# A nanobody at the surface of DndE

The target is the DNA sulfur modification protein DndE from Burkholderiales.

Target sequence: MLPKRLKISKSASDTLRVLKGRTGLTPNLVCRMALLLSLEEGAGGGSRRIDEFGSEFNAPTLFGEFGFVFEGLLRQVHGRLDAKDVPLIVASHIDSGLERLRKSRSLLELTQHSGLLAA

Starting nanobody, numbered sequentially rather than by an antibody scheme: QVQLVESGGGLVQAGGSLRLSCAASGFTLGFATMAWFRRAPGKEREFVAAIRTIDDKTYYTDSVKGRFTISRDHAKNTVSLQMNSLRPEDTAVYYCARSKGLSLSRSAEDYQYWGQGTRVTVSA

Folding the sequences together gives this model.
Amino acid sequence: MLPKRLKISKSASDTLRVLKGRTGLTPNLVCRMALLLSLEEGAGGGSRRIDEFGSEFNAPTLFGEFGFVFEGLLRQVHGRLDAKDVPLIVASHIDSGLERLRKSRSLLELTQHSGLLAA
Amino acid sequence: QVQLVESGGGLVQAGGSLRLSCAASGFTLGFATMAWFRRAPGKEREFVAAIRTIDDKTYYTDSVKGRFTISRDHAKNTVSLQMNSLRPEDTAVYYCARSKGLSLSRSAEDYQYWGQGTRVTVSA
Repeated sequence: MLPKRLKISKSASDTLRVLKGRTGLTPNLVCRMALLLSLEEGAGGGSRRIDEFGSEFNAPTLFGEFGFVFEGLLRQVHGRLDAKDVPLIVASHIDSGLERLRKSRSLLELTQHSGLLAA
Repeated sequence: QVQLVESGGGLVQAGGSLRLSCAASGFTLGFATMAWFRRAPGKEREFVAAIRTIDDKTYYTDSVKGRFTISRDHAKNTVSLQMNSLRPEDTAVYYCARSKGLSLSRSAEDYQYWGQGTRVTVSA
């Protein structure tokens, strides 16, 4: 079950601000790409402990029309999940995916040229 | 290949200390519970300690609380068990294990991947 609201880390929030300034990409679209990239890597990806002192999103802003897709991917990757753990899991995936986007100019440029996640 | 490799076992006198390490290969420490179990001669495996990688919450069996500390290092892809004030009853083969999910469990059947173990002997 996806959370109604989600706080991300301060580091993630700062990264989103910088990327918006450089590229014009909105935080919600970058977060969706980050989440997809991290979930594609699976449960053994680049998870690290994060804080929750950054921006807050509500579910429609963050997931758009893709809520059931993200829920399905989370269940595929992690199996059974307690609803209380899902916010931290999602925020941790976003943090990990933002690290990949920051390191890869080509992935960031693909995000700029694609409208796939804008809906 | 997913592998967990324990190290740091050995012979130590009662009251001494050892630090066990568990190196993961074939995957990174991700969204899971990592645990140490031990098996004394003639006994079943028993839970020692666990850590959830997402929030570093820890659990310990009562007999090791205050003496053992579980930790993880994301950059080195390792989980460690610092064992202080060792007693002869701590003598066992120690196993590192990884769960598939994030639930803390003291039951060995909830753990999917296992190391081969490292022997700890505590002399009186």

All structures and binding effects here are predicted by computer, not measured in a laboratory.

## CDR1 and the target's helices

The binder's F31, in CDR1, rests against target residues A43, H78, S92 and H93, and its backbone hydrogen-bonds to that of A43. Can we make the replacement F31→Y without worrying about losing binding?

Prediction: No, binding likely drops sharply. The mutant has no reliable placement on the target, so its contacts cannot be read. Tyrosine adds only a hydroxyl, which suggests that the site lacks either the room or a hydrogen-bond partner for a polar tip on the ring. The starting design remains the incumbent, our best so far.

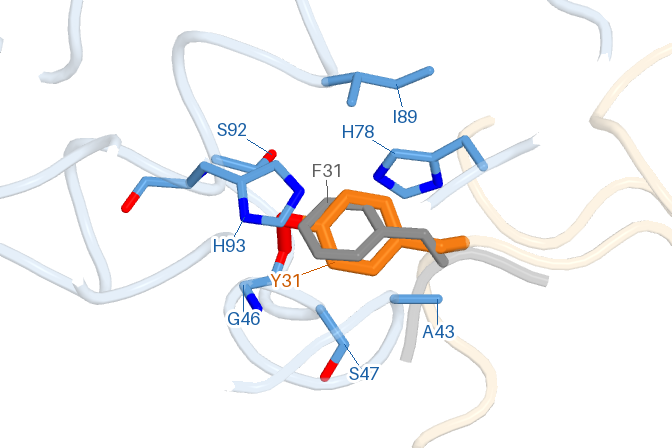
F31→Y, with the old side chain in gray, the new one in orange, and target residues A43, G46, S47, H78, I89, S92 and H93 in blue. The close-ups each come from a single predicted structure, whose polar contacts are dashed; the discussion ignores those that don't recur across predictions.

Nearby, the binder's T28 hydrogen-bonds to the backbones of target G44 and G45, while R98 in CDR3 grazes target A43 and G44. Take T28→H, F31→Y and R98→V together: good idea or bad idea for binding?

Prediction: Bad idea; modelled binding falls steeply, and no convincing complex emerges. F31→Y does similar damage alone and could account for the result, so we learn little about the other two replacements.

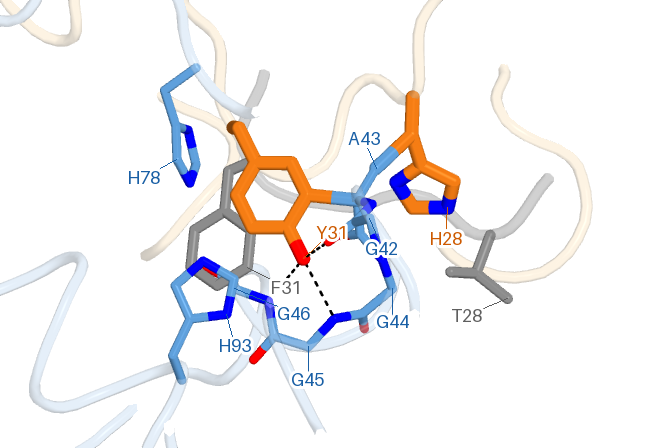
F31→Y and T28→H, shown with target residues G42 through G46, H78 and H93.

## Across the CDR loops

In CDR3, the binder's G101 makes only glancing contact with target H78. Would the G101→Y mutant be preferred over the incumbent for engaging the target?

Prediction: No, the incumbent is expected to bind far better. The mutant finds no dependable binding position. Perhaps the loop, in this sequence context, cannot accommodate a large ring where it had no side chain.

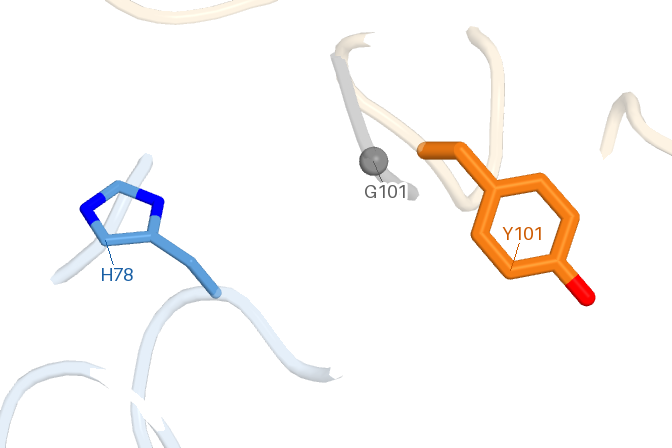
G101→Y near target H78, with the mutant laid onto the earlier design's pose.

The binder's D56, in CDR2, lies just within reach of target R49. Should we prioritize D56→K when choosing which binders to make?

Prediction: No, deprioritize it; computed binding is much weaker, and the mutant's position on the target is uncertain. A likely reason is that a negative charge suits the neighborhood of R49, and lysine replaces that attraction with repulsion.

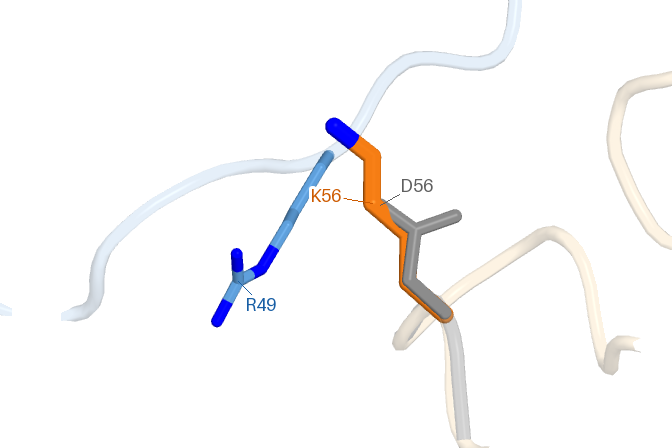
D56→K near target R49, with the mutant laid onto the earlier design's pose.

Now consider the binder's A32 in CDR1 and R106 and D110 in CDR3, none of which touches the target consistently. Can a mutant with A32→D, R106→P and D110→E out-bind the incumbent?

Prediction: Yes, it is predicted to bind better. The new residues make no lasting target contact either, but the interface adjusts elsewhere. Binder T28 now meets target G46, binder I54 meets target S92, and binder R98 forms a salt bridge with target E41. Meanwhile, binder F31 gives up its hydrogen bond and packing with target A43.

The benefit seems indirect, perhaps through loop shape, since proline restricts the backbone. We cannot credit any one replacement, and all three pass into the new incumbent.

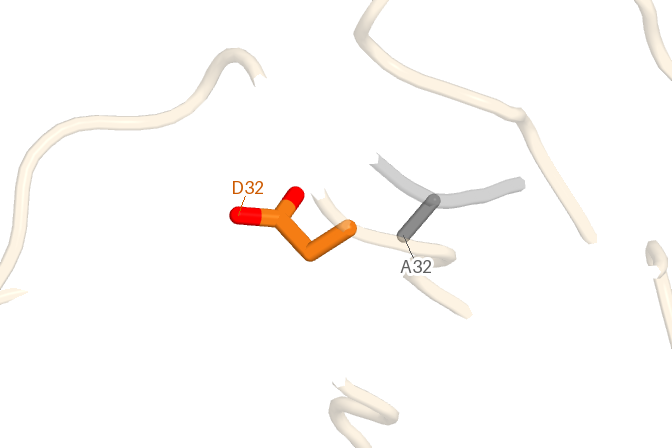
A32→D, with no target residue close enough to be drawn.

## CDR1 along the target's glycine stretch

In this incumbent, the binder's T28 hydrogen-bonds to the backbone of target G44 and leans on G46. Is T28→R bad news for binding?

Prediction: No, good news: predicted binding rises. R28 makes a backbone-to-backbone hydrogen bond with target G44 and lies against G45. Binder F31 picks up target A43 and I89 while leaving S96, and framework residue H74 gains contact with target S47. The salt bridges from binder R98 and K100 to target E41 disappear.

R28 forms no salt bridge of its own, so a long, flexible side chain may simply help CDR1 settle along these glycines, whose backbone is unusually accessible. R28 joins the incumbent.

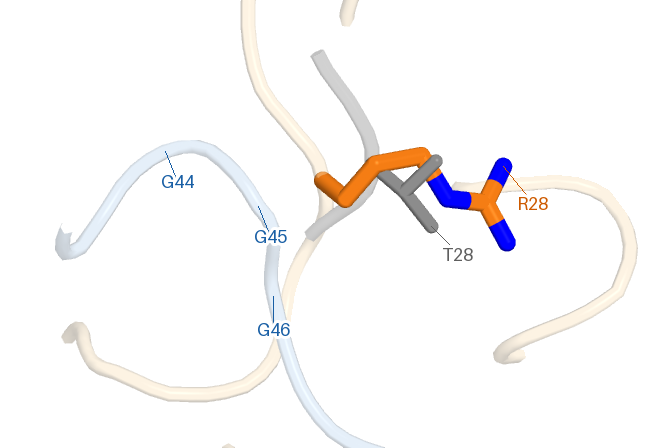
T28→R beside target residues G44, G45 and G46.

Next door, the binder's F27 only brushes target G44. Can we order F27→R without fear of losing binding?

Prediction: No, binding is expected to drop a long way, and no trustworthy bound arrangement appears. So light a contact hardly explains the loss. An aromatic residue here often tucks into the nanobody itself and supports CDR1, a job that charged arginine may do poorly.

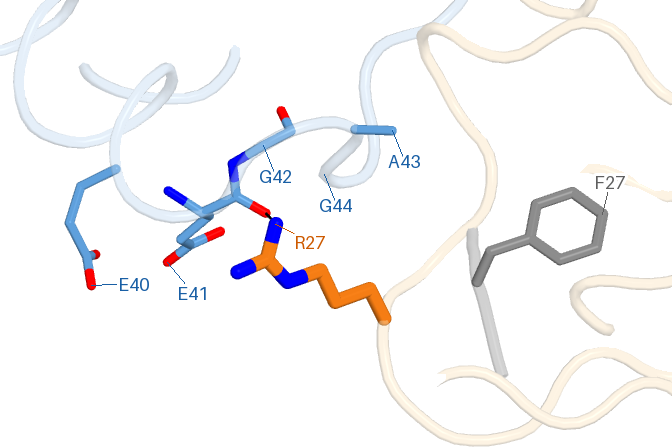
F27→R beside target residues E40, E41, G42, A43 and G44.

The binder's R28 holds target G44 and G45, its L29 shares a backbone hydrogen bond with target S47, and its I54 in CDR2 sits against target L88 and I89. What about R28→I, L29→P and I54→L together: good idea or bad?

Prediction: Bad idea; computed affinity falls heavily, and the nanobody shifts on the target. I28 has no stable contact, and P29 merely skims target A43 and G44. L54 keeps target L88 and I89 and adds D85, but binder F31 loses target A43, H78 and H93. Like charges also approach each other: binder D55 nears target D85, and binder K57 nears target K84.

Proline lacks a backbone NH and may distort CDR1, though the three replacements cannot be judged separately. None is kept.

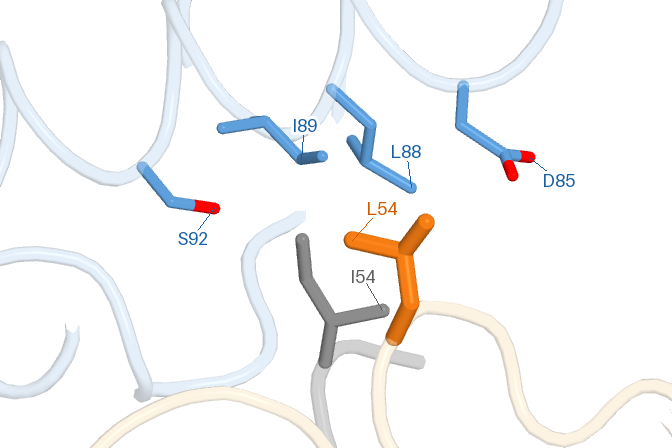
I54→L among target residues D85, L88, I89 and S92.

The binder's G30 passes lightly over target G46 and S47. Would G30→T be preferred over the incumbent for engaging DndE?

Prediction: No, modelled binding strongly favors the incumbent, and the mutant cannot be placed with confidence. Threonine branches close to the backbone, so it may crowd the target loop or prevent a turn that glycine allows.

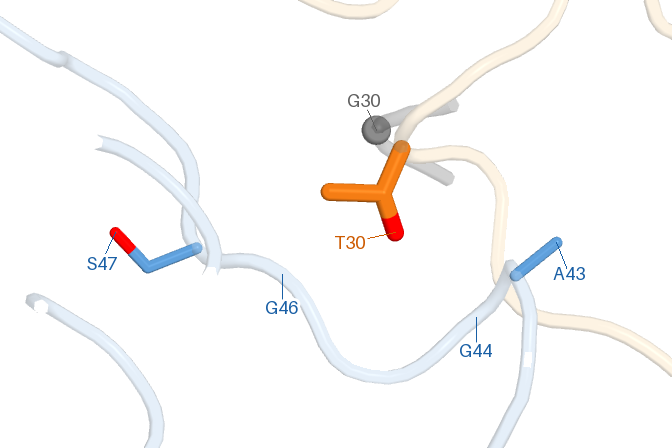
G30→T beside target residues A43, G44, G46 and S47.

## The charged contacts and neighboring loops

In the current incumbent, the binder's D56 lies against target R49 and forms a salt bridge with it. Should D56→Q be a priority for making?

Prediction: No, predicted binding falls greatly, with no well-defined complex. Glutamine is polar but neutral and cannot keep the salt bridge. Since lysine also fares badly here, the simplest inference is that the negative charge itself matters. D56 stays.

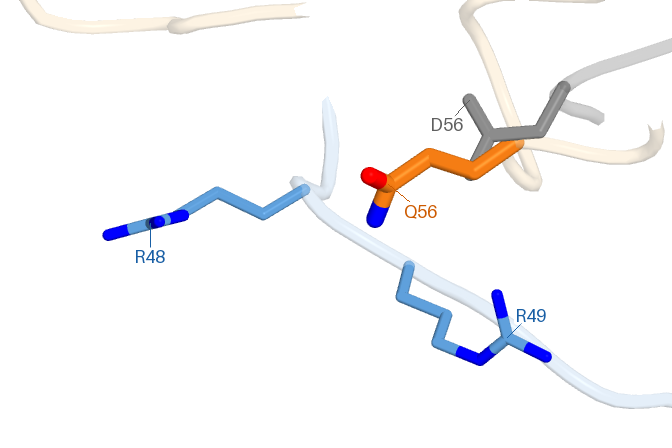
D56→Q beside target residues R48 and R49.

The binder's G101 has no consistent target contact in the incumbent, which now carries R28, D32, P106 and E110. On this background, can G101→Y out-bind it?

Prediction: Yes, and by a wide computed margin. Y101 rests against target R80, and binder E110 gains a salt bridge to the same arginine. An aromatic ring offers a broad surface for arginine to lie on, while a carboxylate complements its charge.

The same replacement fares very badly in the starting design. The intervening changes plausibly position CDR3 to use the ring, perhaps helped by the longer reach of E110, but no mutant isolates the cause. Y101 is carried forward.

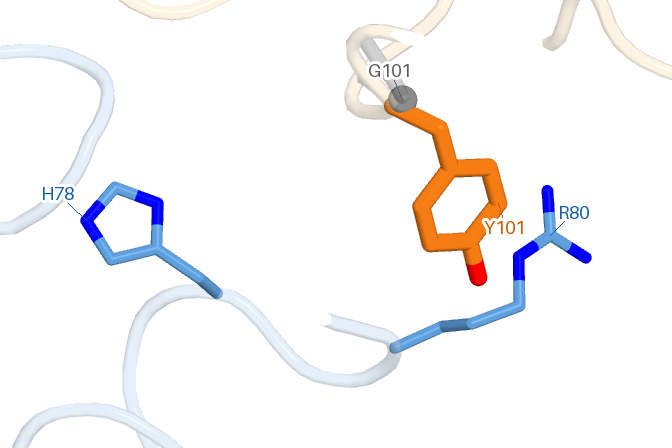
G101→Y beside target residues H78 and R80.

The binder's F31 now nestles among target A43, G46, S47, H78, I89, S92 and H93. In CDR2, R52 forms a salt bridge with target D85, and D55 contacts target L88. Is the combination F31→H, R52→K and D55→W bad news for binding?

Prediction: Yes, binding is predicted to suffer badly, and the mutant has no credible docked position. Histidine is smaller and more polar than phenylalanine, lysine lacks arginine's forked hydrogen-bonding head, and tryptophan adds considerable bulk. Any of these could contribute, and the incumbent stands.

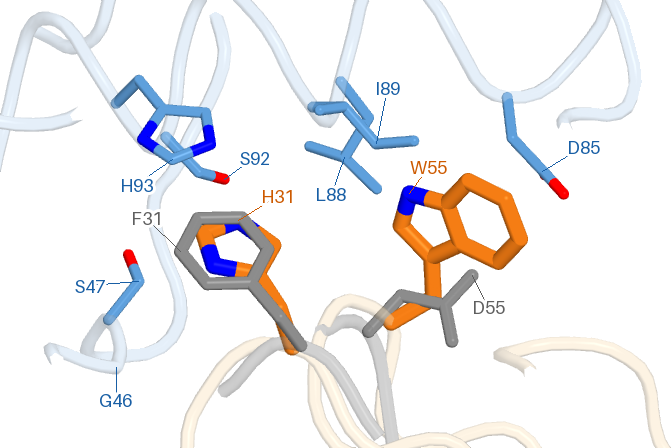
F31→H and D55→W laid onto the earlier design's pose, with target residues G46, S47, D85, L88, I89, S92 and H93.

The binder's G30 still grazes target G46 and S47, its D55 touches target L88, and its E110 pairs with target R80. Can we make G30→P, D55→E and E110→D together without sacrificing binding?

Prediction: No, binding likely plunges, leaving no clear picture of the complex. Proline could force CDR1 out of shape, and the shorter D110 might not reach R80. Even E55, which keeps its charge, moves that charge outward. The effects cannot be separated, and we keep none of these replacements.

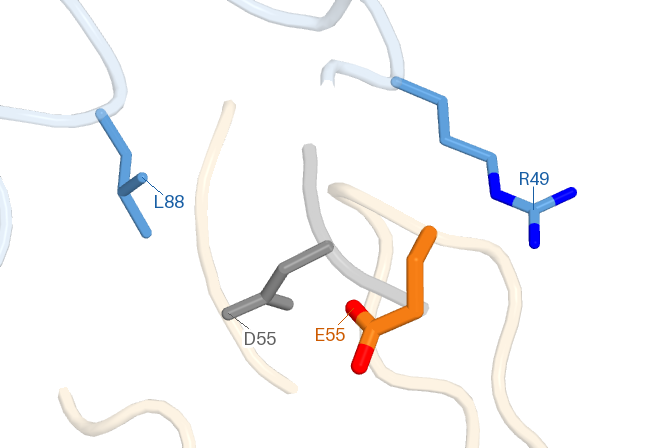
D55→E with target residues R49 and L88.

The binder's Y101 lies against target R80. Consider Y101→A: good idea or bad idea for binding?

Prediction: Bad idea; modelled affinity is much lower. A101 no longer reaches R80 and only brushes target H78. Binder F31 also loses target A43 and I89. New contacts appear, from binder R28 to target G46 and binder I54 to target S92, along with a hydrogen bond from binder R72 to the backbone of target S47, but they do not compensate. With both alanine and glycine far behind tyrosine on this background, the large side chain appears to matter, and Y101 stays.

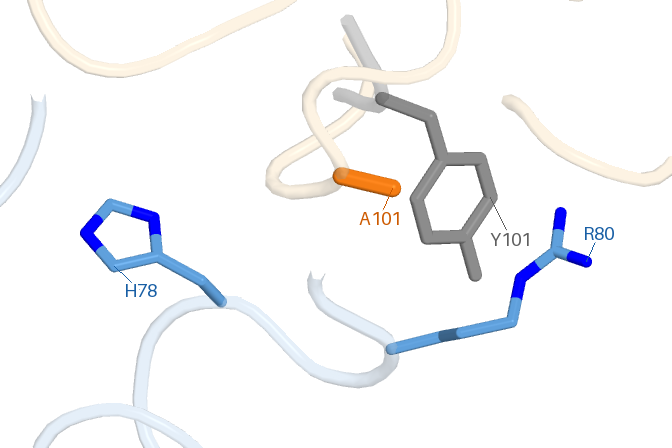
Y101→A beside target residues H78 and R80.

Back in CDR1, the binder's R28 bonds through its backbone to target G44 and rests on G45. Would R28→K be preferred over the incumbent?

Prediction: No; the two are expected to bind about equally well. K28 keeps both interactions, which suggests that either long, positively charged side chain will serve. The incumbent retains R28.

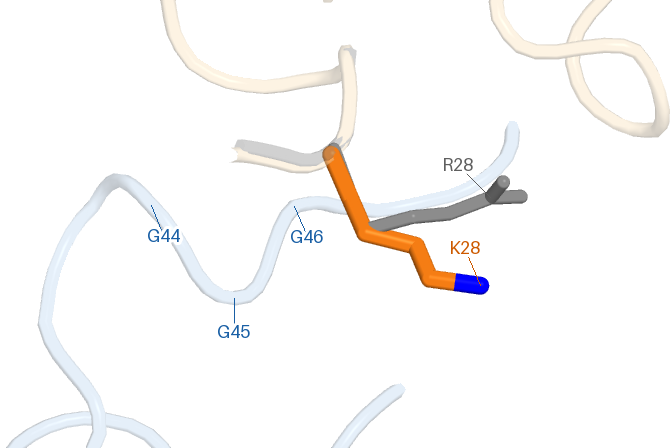
R28→K beside target residues G44, G45 and G46.

## The whole interface

The best design of the series carries T28→R, A32→D, G101→Y, R106→P and D110→E. It is predicted to bind far better than the starting nanobody, and its interface is modelled with confidence.

Final sequence: QVQLVESGGGLVQAGGSLRLSCAASGFRLGFDTMAWFRRAPGKEREFVAAIRTIDDKTYYTDSVKGRFTISRDHAKNTVSLQMNSLRPEDTAVYYCARSKYLSLSPSAEEYQYWGQGTRVTVSA

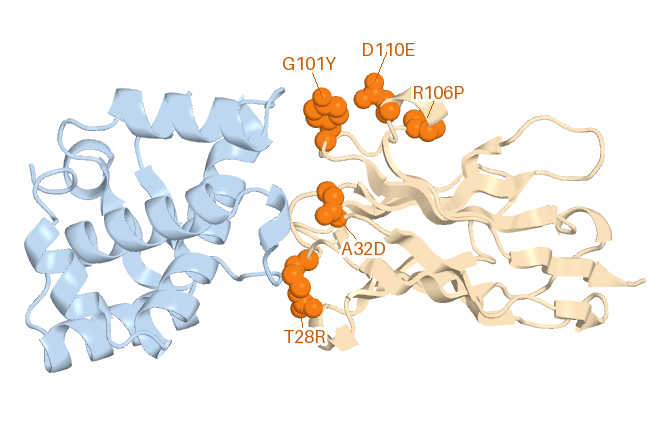
The whole final complex, with the target in pale blue, the binder in pale orange, and side chains that differ from the start as orange spheres.

So what does DndE want from a binder? In CDR1, the predictions favor a backbone that hydrogen-bonds to target G44 and S47 through binder positions 28 and 29. They favor arginine or lysine at 28, with F27 and G30 retained, and phenylalanine at 31, where it bridges the target's glycine-rich stretch and the helical surface around H78, I89 and H93.

In CDR2, they favor complementary charges, with binder R52 facing target D85 and binder D56 facing target R49. The target's hydrophobic L88 and I89 are covered by binder I54, with help from D55 and from L102 in CDR3. Target R80 is best met by binder Y101 and E110, although the tyrosine is predicted to help only in the design that already has R28, D32, P106 and E110.

The predictions argue against a hydroxyl on the binder's ring at 31, arginine at 27, threonine at 30, loss of the negative charge at 56, and trimming an established Y101. Prolines at 29 and 30 also deserve caution, though they appear only alongside other replacements.